A tryptophan on a β-strand, with other strands running alongside it, marked the binding site on the target, a DUF306 domain-containing protein from Sorangium cellulosum. The binder was a 77-residue minibinder. Nothing here was measured; every structure and effect is a prediction.

Target sequence: MLALLLAIPCYGVPVTASEHDRLASNRLAGTQWVLVSFVEGTTESALPQGTNSTLKFSAGEPPLASGHAGCNWYHGSYRVERDRLSFGPIATTRMACLSEATAQHEPRYLRALETAGVFEVTPGRLTISYGEGRGVLVFRRA

Starting binder: MDDEKLLLGEIYRSRAEGKTFYTVALYEDPNDRSDPFPDMLKNADGTFAELDTLDEAIAELERRGIPFIIHPDARLR

Predicted complex (target, then binder):
């Protein structure tokens, strides 16, 4: 008589495409970064002397970002979809910067975050494109 | 015996999308606020705490038992 086996057990069920995409989207979670430079075309610009910018991604939910823009703190939400990064509205403190160079740096940095797009991440390096590909933020791991 | 667990809050005045509110940086060492990655005060649901007034920010820190200082710019209108 006929075997009717072939009732395949549930072992080995593959991860669905949407679950795979969700797992990949957590590559930034729990990481901390220090800005090294802006790159636009062939020009790489270092930060003004004495100026530091940092970026921290929360370890868990909800996905929160925060950091130092130069003389002010900032925070907001973030979203990762595959290789693209976007930030929600960014809140900042309202301190006056001590130098004109730092005062010019902060809005440049924050506008770059506000127009973030494609990112790449390795253990020691994060790059975030901004301005629809006009430039790239280059970070080192903290 | 408790100095490593003492948090210090620093209340800042912050702005987003034309709104002004108050946020709190949290330092694990009150004598070293140079940490470039401090935690920020959060609501129970894990979102950032954004208080409407300085008095509300003070009241929230007192409710949680967190000692604090107020950044001078947080006293400006």
């Amino acid at each position: 008589m006929l075997a009717l086996l072939l009732a395949i057990p549930c072992y080995g069920v593959p991860v669905t495409a949407s679950e795979h995409d969700r797992l990949a989207s957590n590559r930034l979670a729990g990481t901390q970064w220090v800005l090294v430079s802006f790159v636009e075309g062939t020009t790489e610009s270092a930060l003004p002397q004495g100026t530091n910018s940092t970026l921290k991604f929360s370890a868990g939910e909800p996905p929160l970002a925060s950091g130092h823009a130069g003389c002010n703190w900032y925070h907001g939400s973030y979203r990762v979809e595959r290789d693209r990064l976007s930030f929600g509205p960014i809140a900042t403190t309202r301190m006056a910067c001590l130098s004109e160079a730092t005062a010019q740096h902060e809005p440049r940095y924050l506008r770059a975050l506000e127009t973030a797009g494609v990112f790449e991440v390795t253990p020691g390096r994060l790059t975030i494109s901004y301005g629809e590909g006009r430039g790239v933020l280059v970070f080192r791991r903290a | 015996m408790d100095d490593e667990k003492l948090l210090l809050g620093e209340i800042y005045r912050s702005r987003a999308e034309g709104k002004t509110f108050y946020t709190v940086a949290l330092y694990e060492d009150p004598n070293d606020r140079s940490d470039p990655f401090p935690d920020m005060l959060k609501n129970a649901d894990g979102t950032f705490a954004e208080l409407d007034t300085l008095d509300e920010a003070i009241a929230e820190l007192e409710r949680r038992g967190i000692p604090f200082i107020i950044h001078p710019d947080a006293r400006l209108r």

Each mutant carried binder substitutions made in the parent, the best design up to that point, and was compared with it.

In P36D+K42E+T47R, binder P36 had made a backbone hydrogen bond to target T54, K42 had rested on target L64, and T47 had grazed target P62 and L64. The mutant ranked lower. D36 added a hydrogen bond to target N52, but E42 left L64. That loss, or the loss of proline's rigidity, may have outweighed the gain.

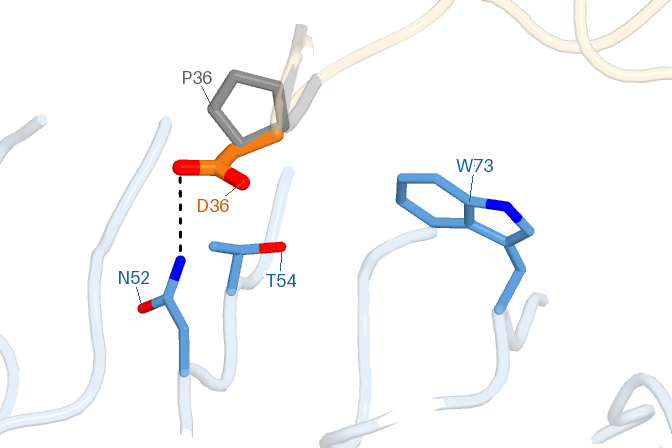
P36D near target N52, T54 and W73, with the old side chain gray, the new one orange and target residues blue. In every panel, a dashed line is a polar contact in that particular model; a bond that most other predictions lack is treated as absent in the text.

M40F replaced a loop methionine that had no lasting target contact. It was predicted to be advantageous and became the parent. F40 lay against target S66 and W73, and this aromatic packing apparently outweighed a lost salt bridge between binder D39 and target K56.

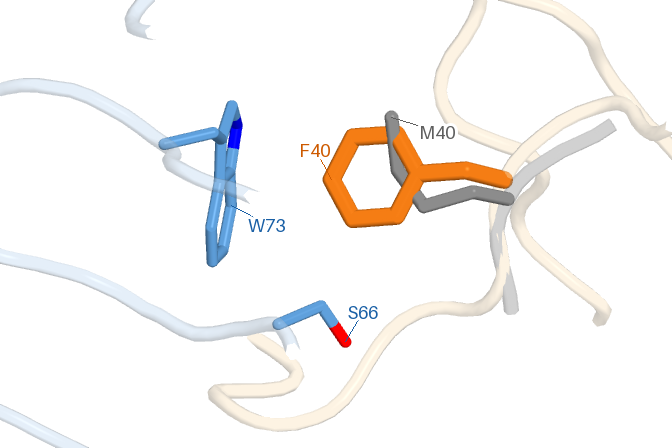
M40F beside target S66 and W73.

R15V+Y27R+F37W changed an arginine lying on target R94, a tyrosine skimming target W73, and a phenylalanine nestled among target Q32, W33, T54, K56 and A142. It ranked below the parent. V15 removed a like-charge pairing, but binder positions 36 and 37 lost their backbone hydrogen bonds to the target, perhaps because the loop shifted.

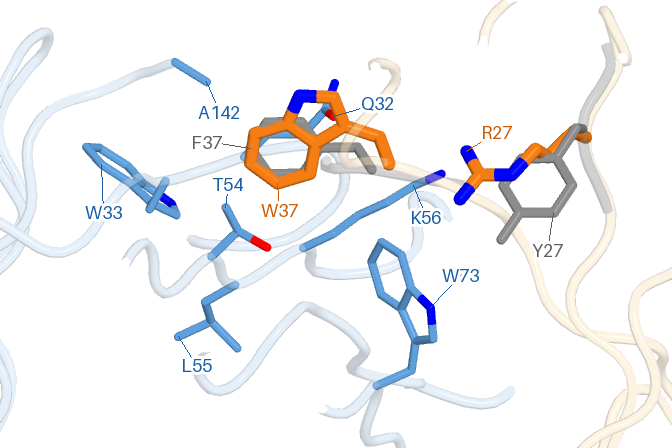
F37W and Y27R with target residues including T54, K56 and W73.

Y27I+F37W+F48W altered that same tyrosine and phenylalanine, plus binder F48, which covered target L64, A65, H75 and G76. The set was predicted to be tolerated, and the parent stayed. W37 added target V34 but lost the backbone bond to K56, while W48 hydrogen-bonded to the backbone of target G76. Gains and losses may have cancelled.

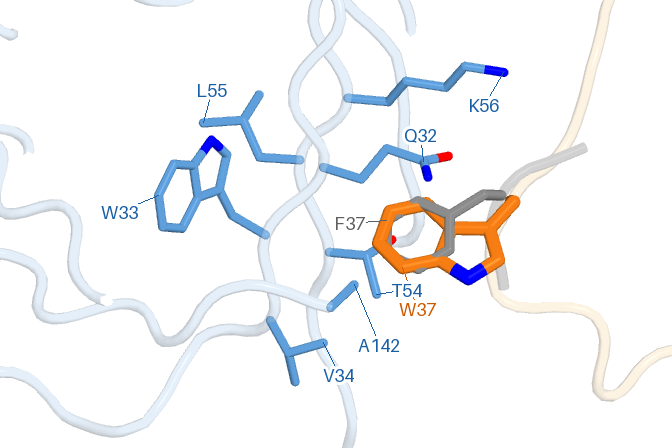
F37W among target Q32, W33, V34 and K56.

P38I replaced a proline resting on target W73 and was predicted to be damaging. I38 left W73 for a backbone hydrogen bond to target K56. Other contacts formed too, but binder F37 lost target Q32 and W33, and P36 lost its bond, suggesting that the proline had held the loop in shape.

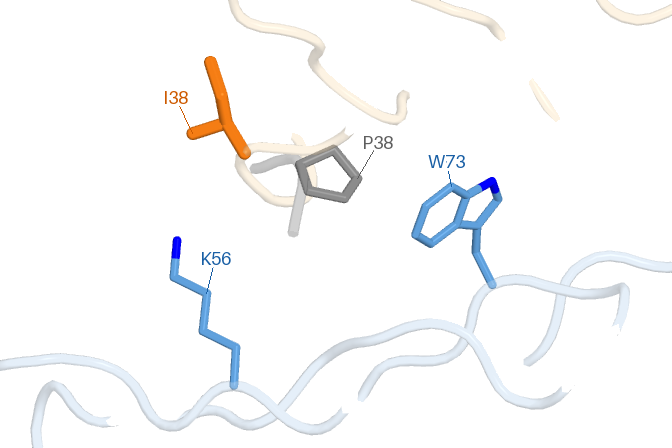
P38I with target K56 and W73.

Before E17D+Y27H, binder E17 lay on target P89 and Y27 only brushed target W73. The ranking hardly moved, and neither substitution was kept. The shorter D17 still reached P89, and H27 gave up a contact that had probably contributed little.

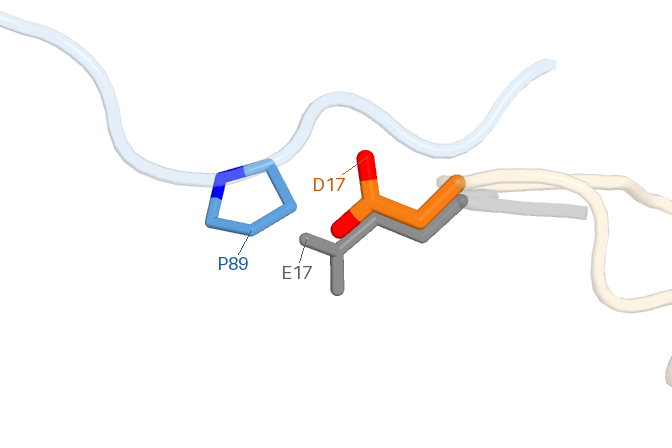
E17D next to target P89.

F37N+F40S removed two rings, one from the patch around target T54 and K56, the other from target S66 and W73. This mutant ranked far lower. N37 hydrogen-bonded to T54 but packed only against K56, and S40 merely grazed target H75. Small polar groups probably could not replace the buried nonpolar surface.

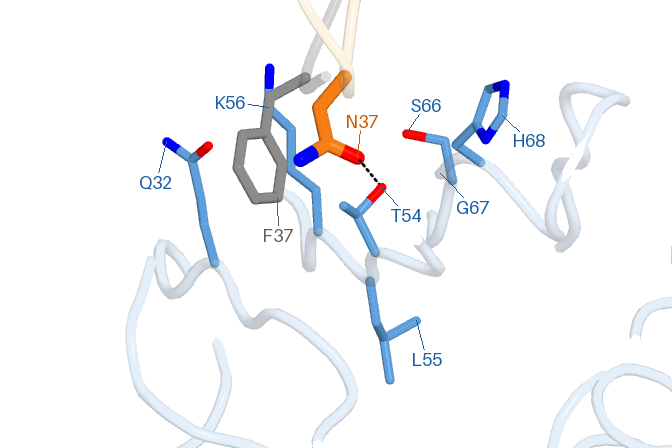
F37N near target Q32, T54 and K56.

A16S+Y27W changed an alanine on target A91 and the tyrosine at the fringe of target W73. Ranking higher, it became the parent. S16 kept A91 and hydrogen-bonded to the backbone of target I90, while the larger W27 settled against W73. Either contact, or both, could explain the gain.

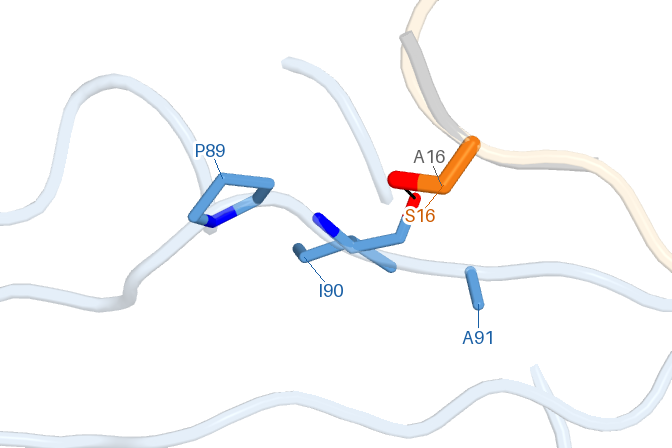
A16S alongside target P89, I90 and A91.

F37L+K42L put leucines in place of the ring near target T54 and the lysine on target L64. The pair was predicted to be damaging. L37 kept the backbone bond but lost target W33 and A142, and L42 scarcely reached L64. Leucine seemed too short at one or both positions.

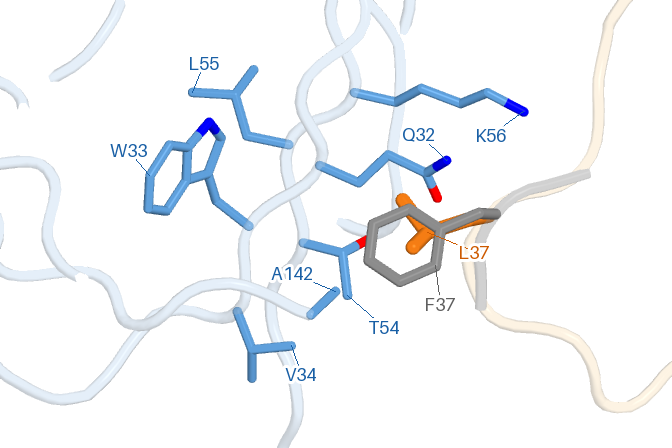
F37L with target W33, T54, K56 and A142.

In Y12R+R15K+E17R, the old tyrosine had hydrogen-bonded to target W73 and lain across W73, T93 and M95; binder R15 and E17 had touched target R94 and P89, respectively. A lower ranking followed. K15 and R17 preserved their contacts, whereas R12 retained only T93. The missing ring was a likely cause, though added positive charge near target R94 may also have mattered.

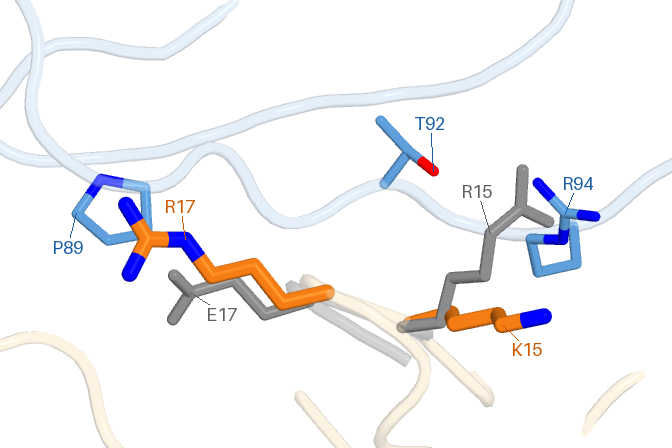
R15K and E17R with target P89, T92 and R94.

F37H changed only the ring seated among target Q32, W33, T54, K56 and A142. It was predicted to be severely damaging. H37 gained a hydrogen bond to the W33 backbone but no longer packed against W33 or A142. This patch appeared to favor a large nonpolar ring over a smaller polar one, which is costly to remove from water.

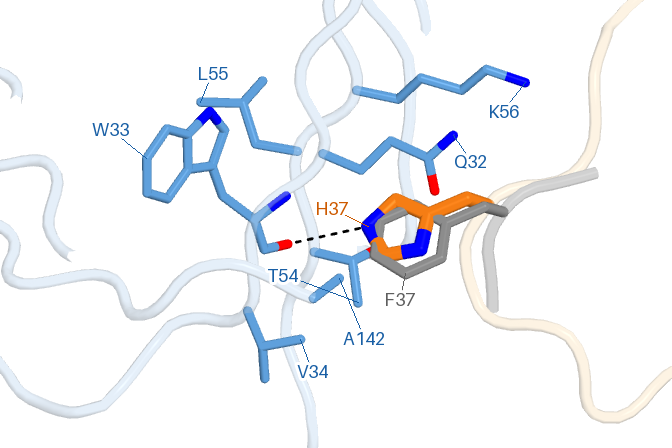
F37H amid target Q32, W33, K56 and A142.

H71N, at a loop histidine touching target M95, was predicted to be tolerated but was not carried forward. N71 made only glancing contact with M95, so this packing probably counted for little.

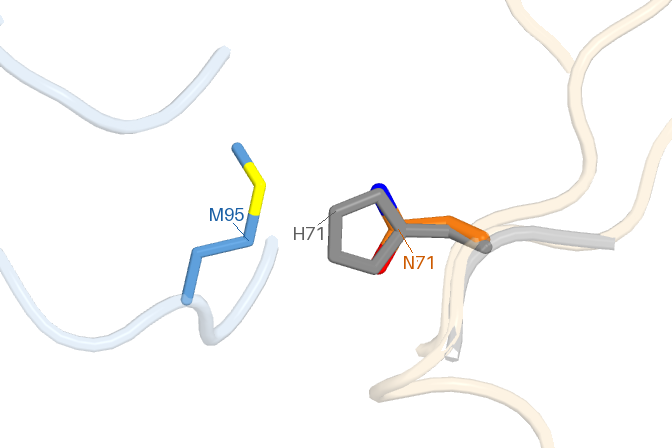
H71N beside target M95.

Y12F+R15E+R33L altered the tyrosine bonded to target W73, the arginine beside target R94, and a loop arginine without stable target contact. It ranked about level with the parent, which was retained. F12 kept its packing without the hydrogen bond, E15 formed a salt bridge with R94, and L33 stayed off the interface. The effects may have been small or offsetting.

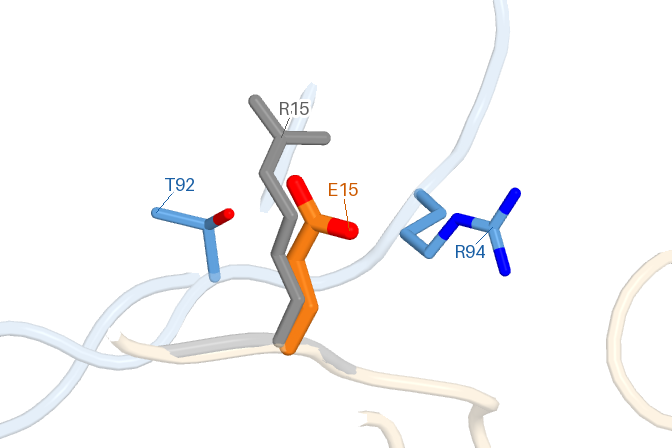
R15E with target T92 and R94.

F37W+K42P+F48L replaced the ring near target T54, the lysine on target L64, and the ring over target L64, A65 and H75. The mutant ranked far below the parent. W37 kept most contacts, but P42 made none that lasted and L48 held only H75. Since F37W had appeared in a tolerated mutant, uncovering L64 or constraining the loop with proline seemed the likelier cause.

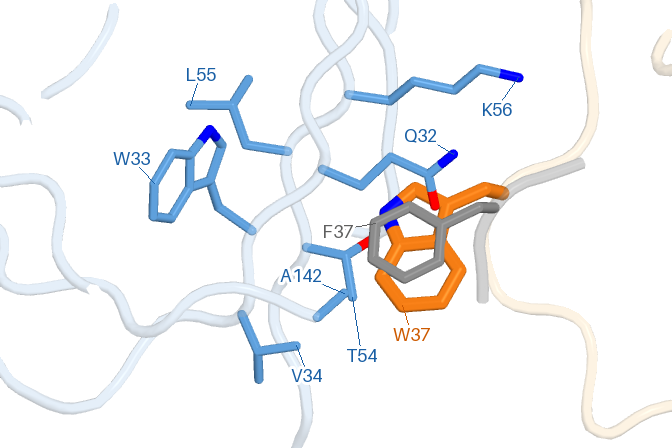
F37W near target V34, T54, K56 and A142.

In R15E+A25V+D73S, binder R15 had faced the like charge of target R94, A25 had lacked a steady partner, and D73 had skimmed target R94, M95 and A96. The combination was predicted to be advantageous and became the parent. E15 formed a salt bridge with R94, V25 reached target W73, and S73 stayed peripheral. R15E had brought no net gain in other company, so the valine may have helped, but no mutant isolated it.

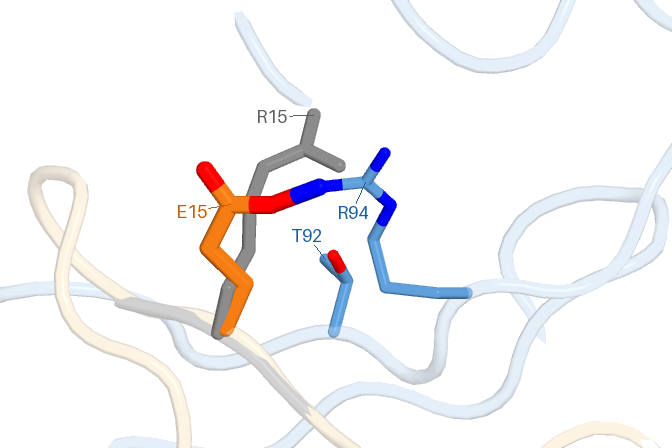
R15E opposite target T92 and R94.

M1Q+Y12F+P67Q changed two loop residues outside the interface and the tyrosine on target W73, T93 and M95. The ranking was essentially unchanged, and the parent stood. Neither glutamine engaged the target, and F12 kept the tyrosine's packing, suggesting that the hydroxyl was dispensable.

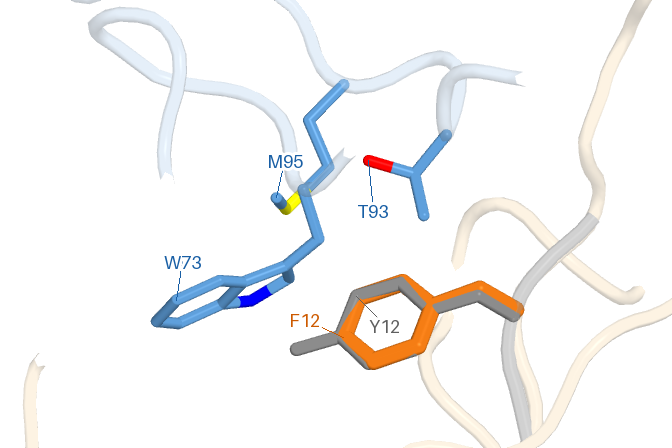
Y12F against target W73, T93 and M95.

L6G+Y12F replaced a leucine with no regular target contact and, again, the tyrosine bonded to target W73. It was predicted to be tolerated but was not adopted. G6 found no partner and F12 packed as before, consistent with the ring mattering more than the hydrogen bond.

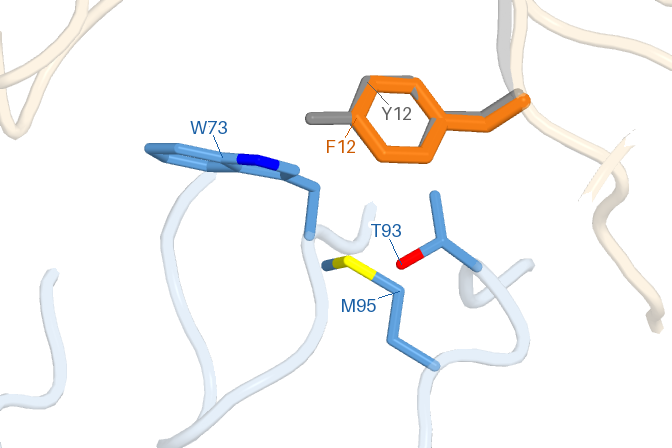
Y12F with target W73, T93 and M95.

The best design carried R15E+A16S+A25V+Y27W+M40F+D73S. It ranked far higher than the start, and its interface was predicted with confidence.

Final binder: MDDEKLLLGEIYRSESEGKTFYTVVLWEDPNDRSDPFPDFLKNADGTFAELDTLDEAIAELERRGIPFIIHPSARLR

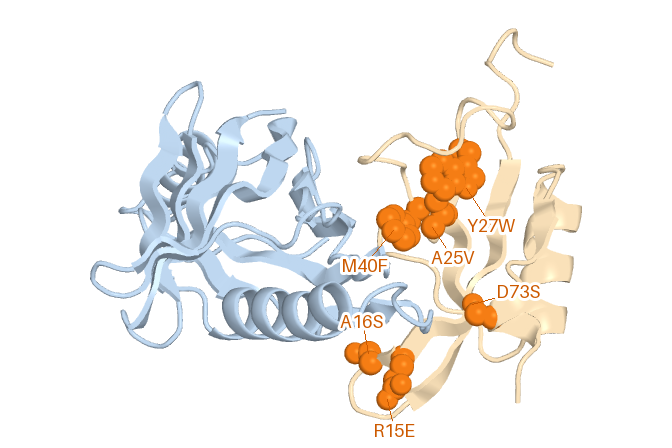
The final complex, with the target pale blue, the binder pale orange and side chains that differ from the start as orange spheres.

Overall, the predictions favored a binder strand paired through the backbone at positions 13 and 15 with target R94 and T92, and nonpolar side chains gathered around target W73. These were an aromatic ring at binder position 12, proline at 38 and phenylalanine at 40, joined by valine at 25 and tryptophan at 27. The last two were favored only in combinations, as were glutamate at 15 facing target R94 and serine at 16 bonding to target I90. Farther along the site, the predictions favored phenylalanine at binder position 37, by target T54 and K56, and binder K42 and F48 covering target L64. They disfavored small polar residues at 37, even with a new hydrogen bond, isoleucine in place of binder P38, and combinations that removed the ring at 12 or withdrew packing from target L64.